Client: My target is the UPF0235 protein PYRAB05010 from Pyrococcus abyssi: MLKEVREGVILRVIVKPNARENSIEGIDEWRGRIKVNIKAQPVKGKANRELIKFLSNLFGAEVEILKGETSREKDVLVRGVNLEEVKRRLKL

My starting nanobody is: QVQLVETGGGLVQPGGSLRLSCTASGFTFSEAYMRWVRQAPGKGLEWLSGISYGDGGTTYADSVKGRFTISRDNAKNTLYLQMNSLQPDDTAVYFCAASILDDDEDDPAGRTKDYWGQGTQVTVSS

Structure prediction before any mutation:
Amino acid sequence: MLKEVREGVILRVIVKPNARENSIEGIDEWRGRIKVNIKAQPVKGKANRELIKFLSNLFGAEVEILKGETSREKDVLVRGVNLEEVKRRLKL
Amino acid sequence: QVQLVETGGGLVQPGGSLRLSCTASGFTFSEAYMRWVRQAPGKGLEWLSGISYGDGGTTYADSVKGRFTISRDNAKNTLYLQMNSLQPDDTAVYFCAASILDDDEDDPAGRTKDYWGQGTQVTVSS
Repeated sequence: MLKEVREGVILRVIVKPNARENSIEGIDEWRGRIKVNIKAQPVKGKANRELIKFLSNLFGAEVEILKGETSREKDVLVRGVNLEEVKRRLKL
Repeated sequence: QVQLVETGGGLVQPGGSLRLSCTASGFTFSEAYMRWVRQAPGKGLEWLSGISYGDGGTTYADSVKGRFTISRDNAKNTLYLQMNSLQPDDTAVYFCAASILDDDEDDPAGRTKDYWGQGTQVTVSS
């Protein structure tokens, strides 16, 4: 669910929209994805913007959706960080 | 339209300090991921630091961690880079850059558009 690459770290996430607050809920062990609650409606542009902002603020880094723009299952790149930094900020 | 203007460059002696400013217009400043990038003579672009949306978190390249501090003043639409303990290999053109989330409803992918300033020269020499 975490992969270090030259540009940063790729997170495999599953997004749950319409939450009351943005949060890291935990790990979906069966899918191997990080569960992320997002306080935006599941209109794709809104949820994606909120996800990017939430993760960017959590890591202090630029975040980009690489795969799954129209899916709840997404691969996101967190730029300019290493795996240890990501694990520490996620508290996993 | 979108405009980023860097100021504060100049000549400084080794060990000295400079503060760079980047004044932004043409977009909602607090809704942009902001970063500093430099280009030394004959080299490619080197990312230095970024600061997230609003009053968000920051990151730094290892080469500047502990010496440089990024900050933003959203009321003044201004990004800052405080540079301490400057050395000759910090000599470069320093660029301000913004990543602005595309909010076009016809493109729901949450892609960003990047905008760059024209840069300001920093020279560290005896």

What is the site like?

Consultant: It is largely helical, with basic R49 and K53, hydrophobic I52 and polar S56 and N57, followed by a loop carrying G60, A61 and acidic E62. Another target acid, E69, lies beyond a short strand. All three binder CDRs make contact. Numbering runs sequentially along each chain, without an antibody scheme. The structures and binding effects are computed, and only experiments could confirm them.

Client: What does the mutation Y53T do in the binder's CDR2?

Consultant: Predicted affinity decreases. The tyrosine rests against target K53 and S56, while the threonine variant has no reliable binding pose. A small side chain probably cannot cover that helix surface. The parent sequence, meaning the best design so far, stays.

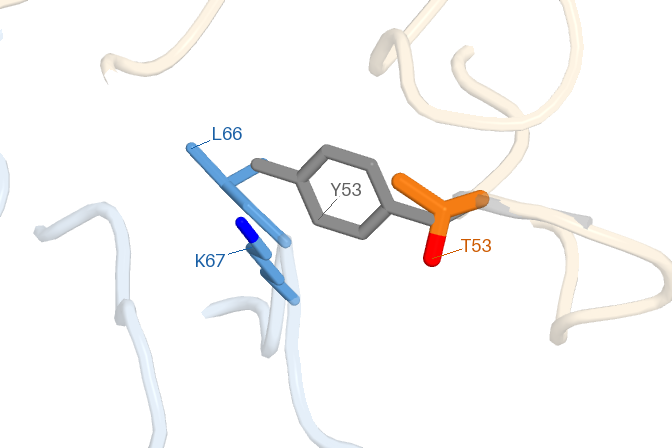
Y53T with target L66 and K67, the old binder overlaid on the new pose (old side chain gray, new orange, target blue). In every panel, a dashed line is a polar contact in that particular model; some don't hold up in repeat predictions, and the text doesn't count them.

Client: And G57T, in the same loop?

Consultant: Predicted affinity is about the same. Glycine only grazes target N57 and G60, whereas threonine lies against both and hydrogen bonds to N57. However, binder S52 and T59 each lose a hydrogen bond, perhaps offsetting the gain. Glycine stays.

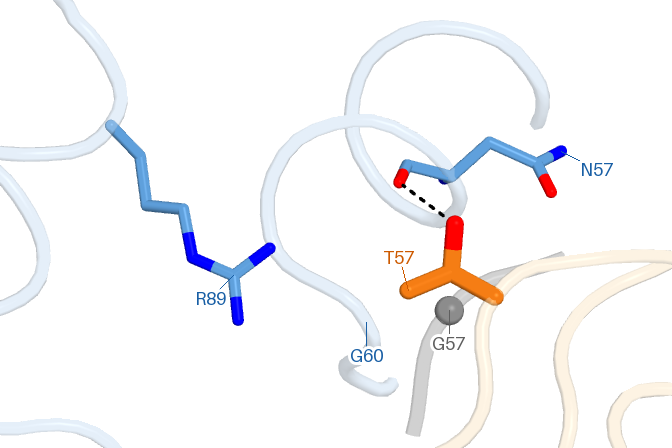
G57T with target N57, G60 and R89.

Client: What about E31D in CDR1, with A109G and K113R in CDR3?

Consultant: Predicted affinity increases, and this variant becomes the parent sequence. Binder E31 forms salt bridges with target R49 and K53, while the shorter D31 keeps only the latter. G109 gives up alanine's packing against target E69, which binder P108 now meets. Position 113 has no stable contact either way. No single mutation can take the credit.

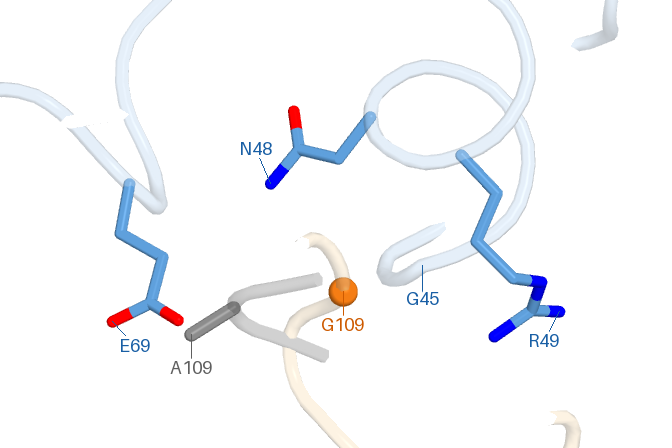
A109G with target G45, N48, R49 and E69.

Client: What if D31E restores the glutamate?

Consultant: There is little change in predicted affinity, so D31 stays. Either acid pairs with target K53, suggesting that length matters little here and that the previous gain owes more to the CDR3 mutations.

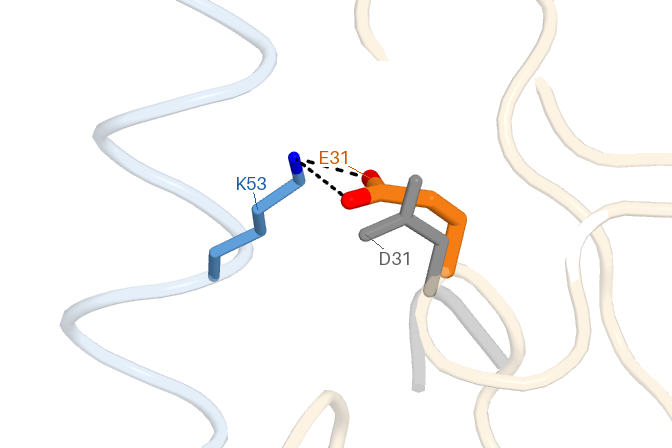
D31E with target K53.

Client: How do Y53K, T58Y and T59F fare together in CDR2?

Consultant: Predicted affinity decreases sharply, and none is kept. In the parent sequence, Y53 covers the target helix, the T58 backbone bonds to target R89, and T59 hydrogen bonds to the backbone of target G60. The variant cannot be placed reliably. Lysine near a basic patch and two bulky new rings are all possible causes.

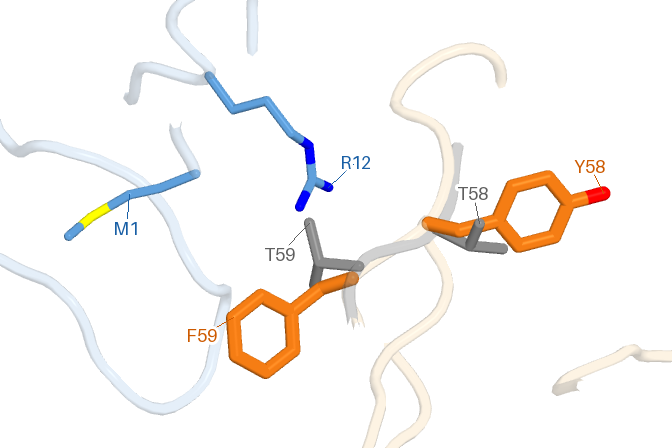
T59F and T58Y with target M1 and R12, the old binder overlaid on the new pose.

Client: And Y53F alone, removing just the hydroxyl?

Consultant: Predicted affinity decreases, so tyrosine remains. It lies against target K53 and S56 and bonds through its backbone to target N57, but the variant's pose is uncertain. Phenylalanine could in principle make those contacts too, so they do not explain the loss.

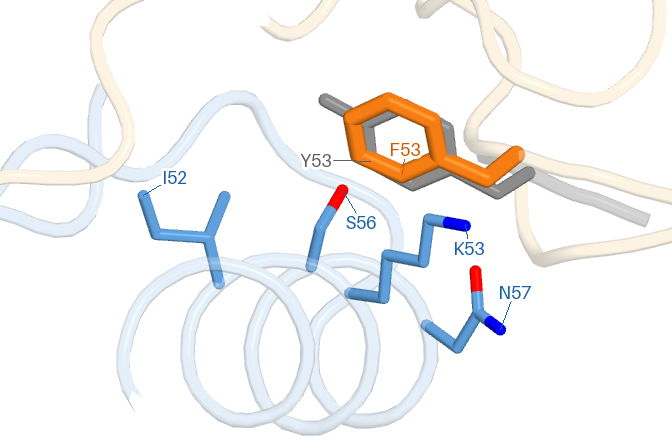
Y53F with target I52, K53, S56 and N57.

Client: What happens next door with S52M?

Consultant: A large decrease in predicted affinity rules it out. The serine nestles against target S56 and N57, hydrogen bonding to their side chains and backbones. With methionine, no dependable pose emerges. It lacks the hydroxyl and is probably too long for the space.

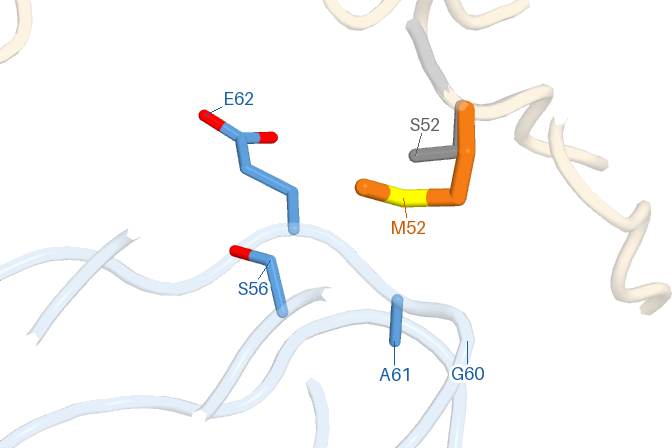
S52M with target S56, G60, A61 and E62, the old binder overlaid on the new pose.

Client: What does T58K do in CDR2?

Consultant: It leaves predicted affinity roughly level and is not adopted. Threonine's backbone bond to target R89 goes, and lysine finds no lasting partner. Binder S52 also loses some contact with target S56, while a new salt bridge from binder R111 to target E69 may compensate.

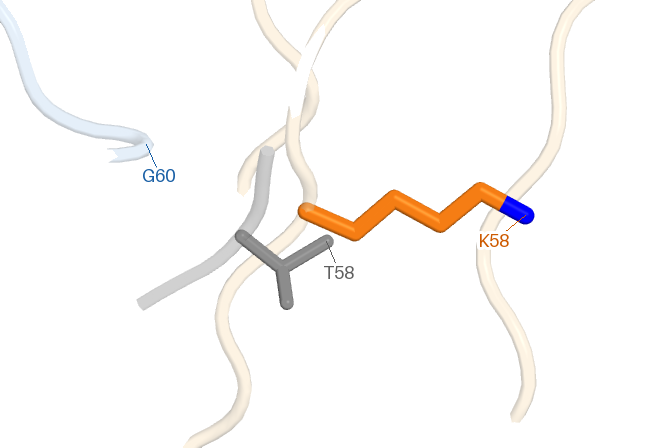
T58K with target G60.

Client: Suppose Y53N and G57Q in CDR2 come with E105Q in CDR3?

Consultant: Predicted affinity decreases greatly, and the parent sequence stands. Binder G57 and E105 only brush the target, whereas Y53 lies against its helix. Losing the ring is a plausible cause, but the variant has no trustworthy pose and the mutations cannot be separated.

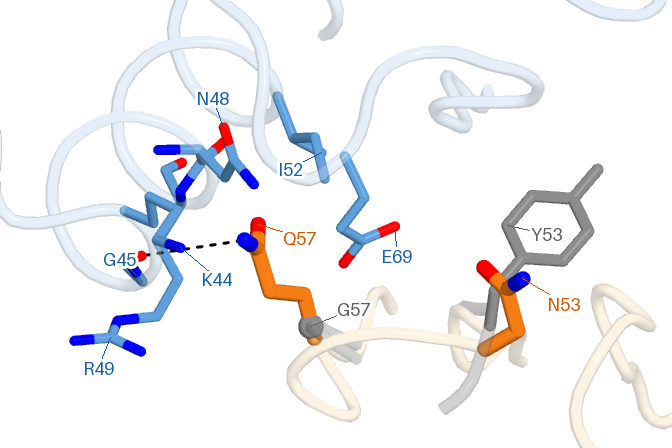
G57Q and Y53N with target K44, G45, N48, R49, I52 and E69, the old binder overlaid on the new pose.

Client: And L101Q in CDR3?

Consultant: The decrease in predicted affinity is large, so leucine stays. It sits against target I52 and K53, and with glutamine the binder finds no convincing position. A polar amide probably suits neither the isoleucine nor the lysine's hydrocarbon stem.

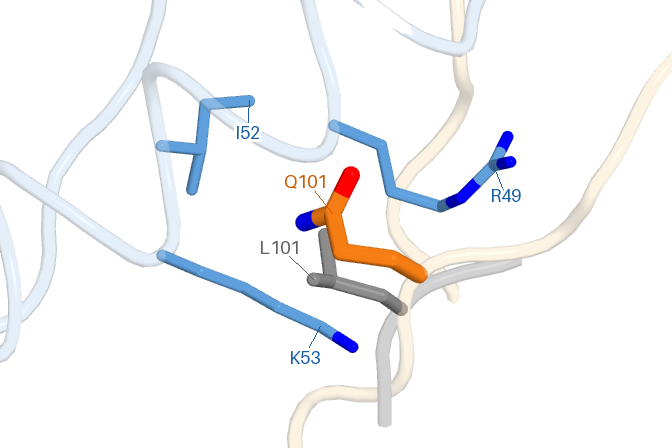
L101Q with target R49, I52 and K53.

Client: What about R35H in CDR1?

Consultant: Predicted affinity hardly moves, and R35 is retained. Arginine's salt bridge to target E62 gives way to histidine packing against the same residue, while CDR2 gains hydrogen bonds to the target backbone. That charge pair appears replaceable.

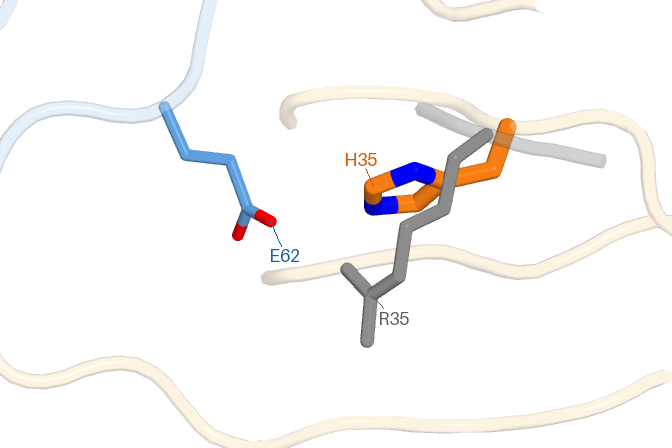
R35H with target E62.

Client: How does D114G in CDR3 fare?

Consultant: Predicted affinity increases, and the mutation joins the parent sequence. Aspartate puts a negative charge near target E62, whereas glycine makes no persistent contact. Relief of that repulsion is the likely reason, and binder Y33 also gains packing against target G60.

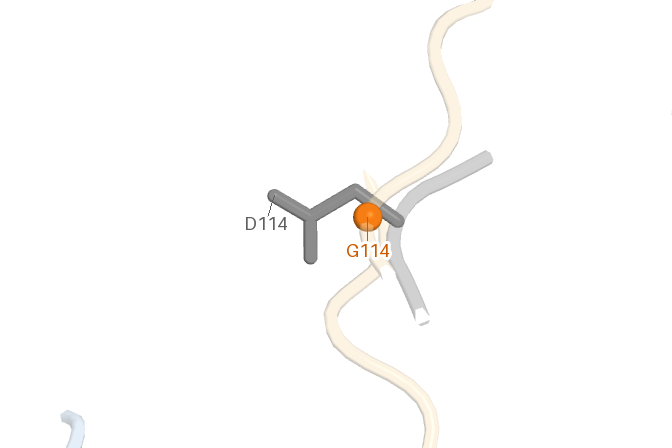
D114G, with no target residue close enough to draw.

Client: What does Y53F do in this parent sequence?

Consultant: This time predicted affinity is essentially unchanged. Both rings lie against target I52, K53 and S56, and F53 adds a backbone bond to target N57. Tyrosine stays, but its hydroxyl seems dispensable here: a mutation's effect can depend on the rest of the binder.

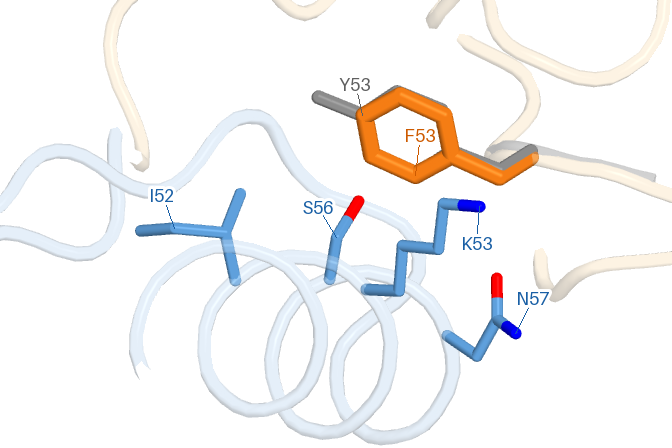
Y53F with target I52, K53, S56 and N57.

Client: And G109Y in CDR3?

Consultant: Predicted affinity holds about steady, so glycine remains. Where glycine skims the surface, tyrosine presses against target E69 and hydrogen bonds to it. Meanwhile binder Y53 and L101 both lose contact with target I52, which may cancel the benefit.

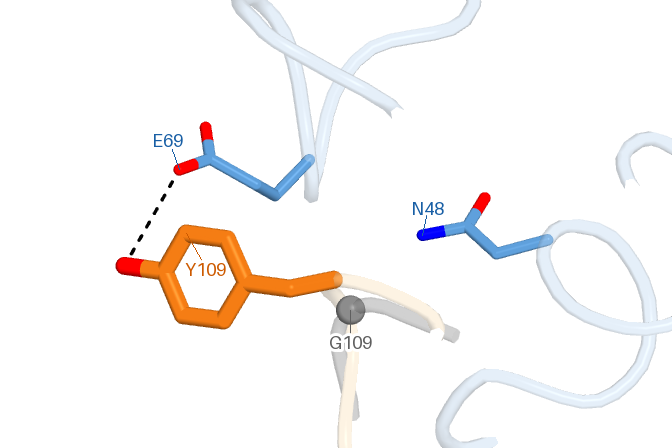
G109Y with target N48 and E69.

Client: Back in CDR2, what about Y53L?

Consultant: Predicted affinity decreases steeply, and the variant is dropped. Tyrosine spans target I52, K53 and S56, while leucine yields no reliable pose. Hydrophobicity alone seems insufficient, and a flat aromatic face probably fits this helix better.

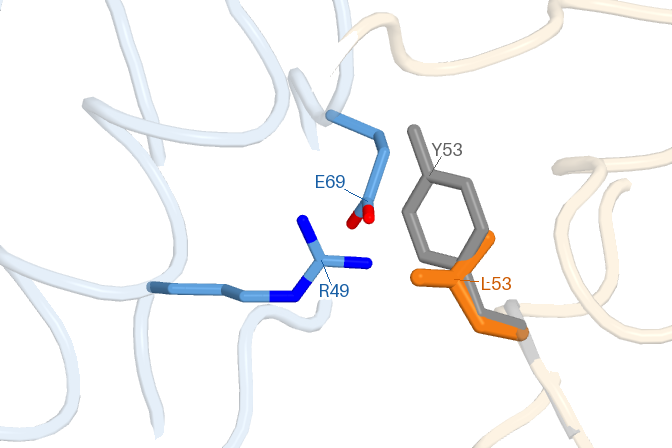
Y53L with target R49 and E69, the old binder overlaid on the new pose.

Client: How about Y33F, Y53P and R111Y, one in each CDR?

Consultant: Together they decrease predicted affinity greatly, so none carries forward. Binder Y33 lies along target G60, A61 and E62 and hydrogen bonds to the G60 backbone, Y53 covers the helix, and R111 just reaches target E69. The variant's placement is uncertain. Losing the Y33 hydroxyl or replacing the Y53 ring with a rigid proline could each contribute.

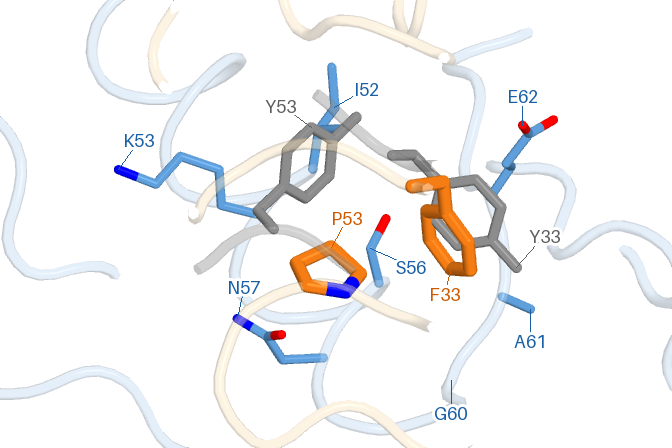
Y33F and Y53P with target I52, K53, S56, N57, G60, A61 and E62.

Client: And Y53R with L101I and G110P in CDR3?

Consultant: Predicted affinity again decreases sharply, leaving the parent sequence in place. Binder Y53 and L101 share the patch around target I52 and K53, with G110 lightly touching its edge. No credible pose remains. Arginine may repel the basic helix, and isoleucine or proline may reshape CDR3, but their effects are not isolated.

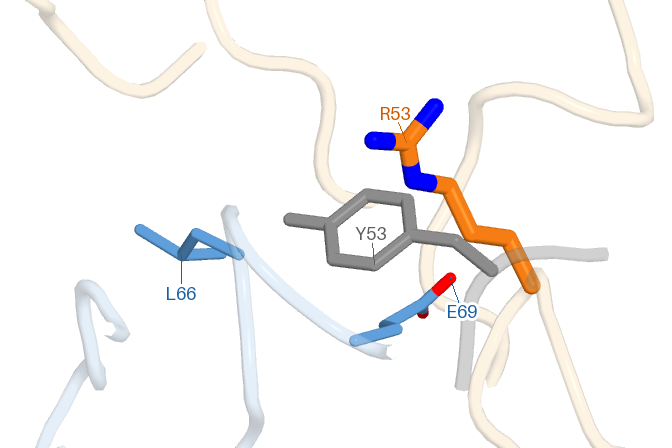
Y53R with target L66 and E69, the old binder overlaid on the new pose.

Client: What do Y33N, T59L and D102Y do across the three CDRs?

Consultant: They bring a large decrease in predicted affinity and are discarded. Binder Y33 and T59 both hydrogen bond to the backbone of target G60, while D102 grazes target R49. The variant has no dependable pose, possibly because asparagine is too short and leucine lacks a hydroxyl to hold the target loop.

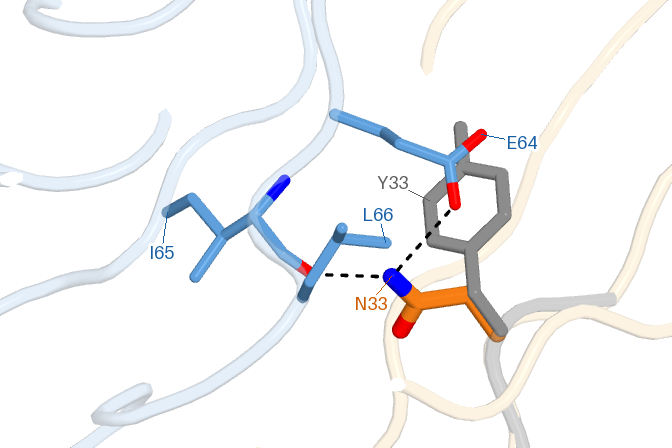
Y33N with target E64, I65 and L66, the old binder overlaid on the new pose.

Client: What about D107N in CDR3?

Consultant: Predicted affinity increases, and the mutation is kept. Neither residue contacts the target consistently, so the effect looks indirect. Binder D103 gains a salt bridge to target R49 and binder G57 a backbone bond to target N57, though Y53 leaves target I52. Removing a charge from this acidic loop may let it settle differently.

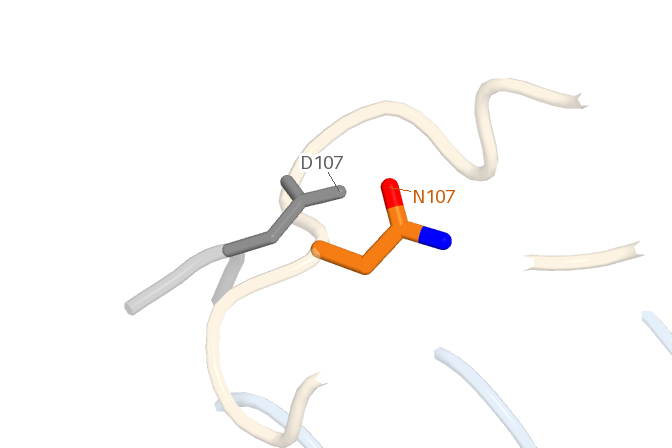
D107N, with no target residue close enough to draw.

Client: Which design is best overall?

Consultant: The one carrying E31D, D107N, A109G, K113R and D114G. Its predicted affinity is far higher than at the start, with moderate confidence in the modelled interface.

Its sequence is: QVQLVETGGGLVQPGGSLRLSCTASGFTFSDAYMRWVRQAPGKGLEWLSGISYGDGGTTYADSVKGRFTISRDNAKNTLYLQMNSLQPDDTAVYFCAASILDDDEDNPGGRTRGYWGQGTQVTVSS

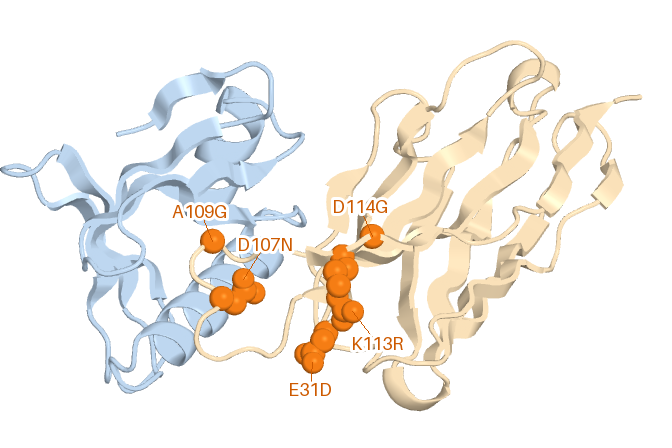
The whole final complex, target pale blue and binder pale orange, with side chains that differ from the start as orange spheres.

Client: So what does this target want from a binder?

Consultant: Against the target helix, the predictions favor a small hydrogen-bonding serine at binder position 52, an aromatic ring at 53, most dependably tyrosine, and a hydrophobic leucine at 101. Acids at binder 31 and 103 complement the basic patch of target R49 and K53. Binder Y33 and T59 hold the target loop at G60, although their mutations come only in combinations.

The predictions also favor neutral residues at binder 114, near target E62, and at 107, where an acid has no steady partner. They disfavor bulk at 52, nonaromatic residues at 53 and a polar side chain at 101. Extra contacts from larger residues at binder 57 or 109 bring no expected gain, probably because others are lost in exchange.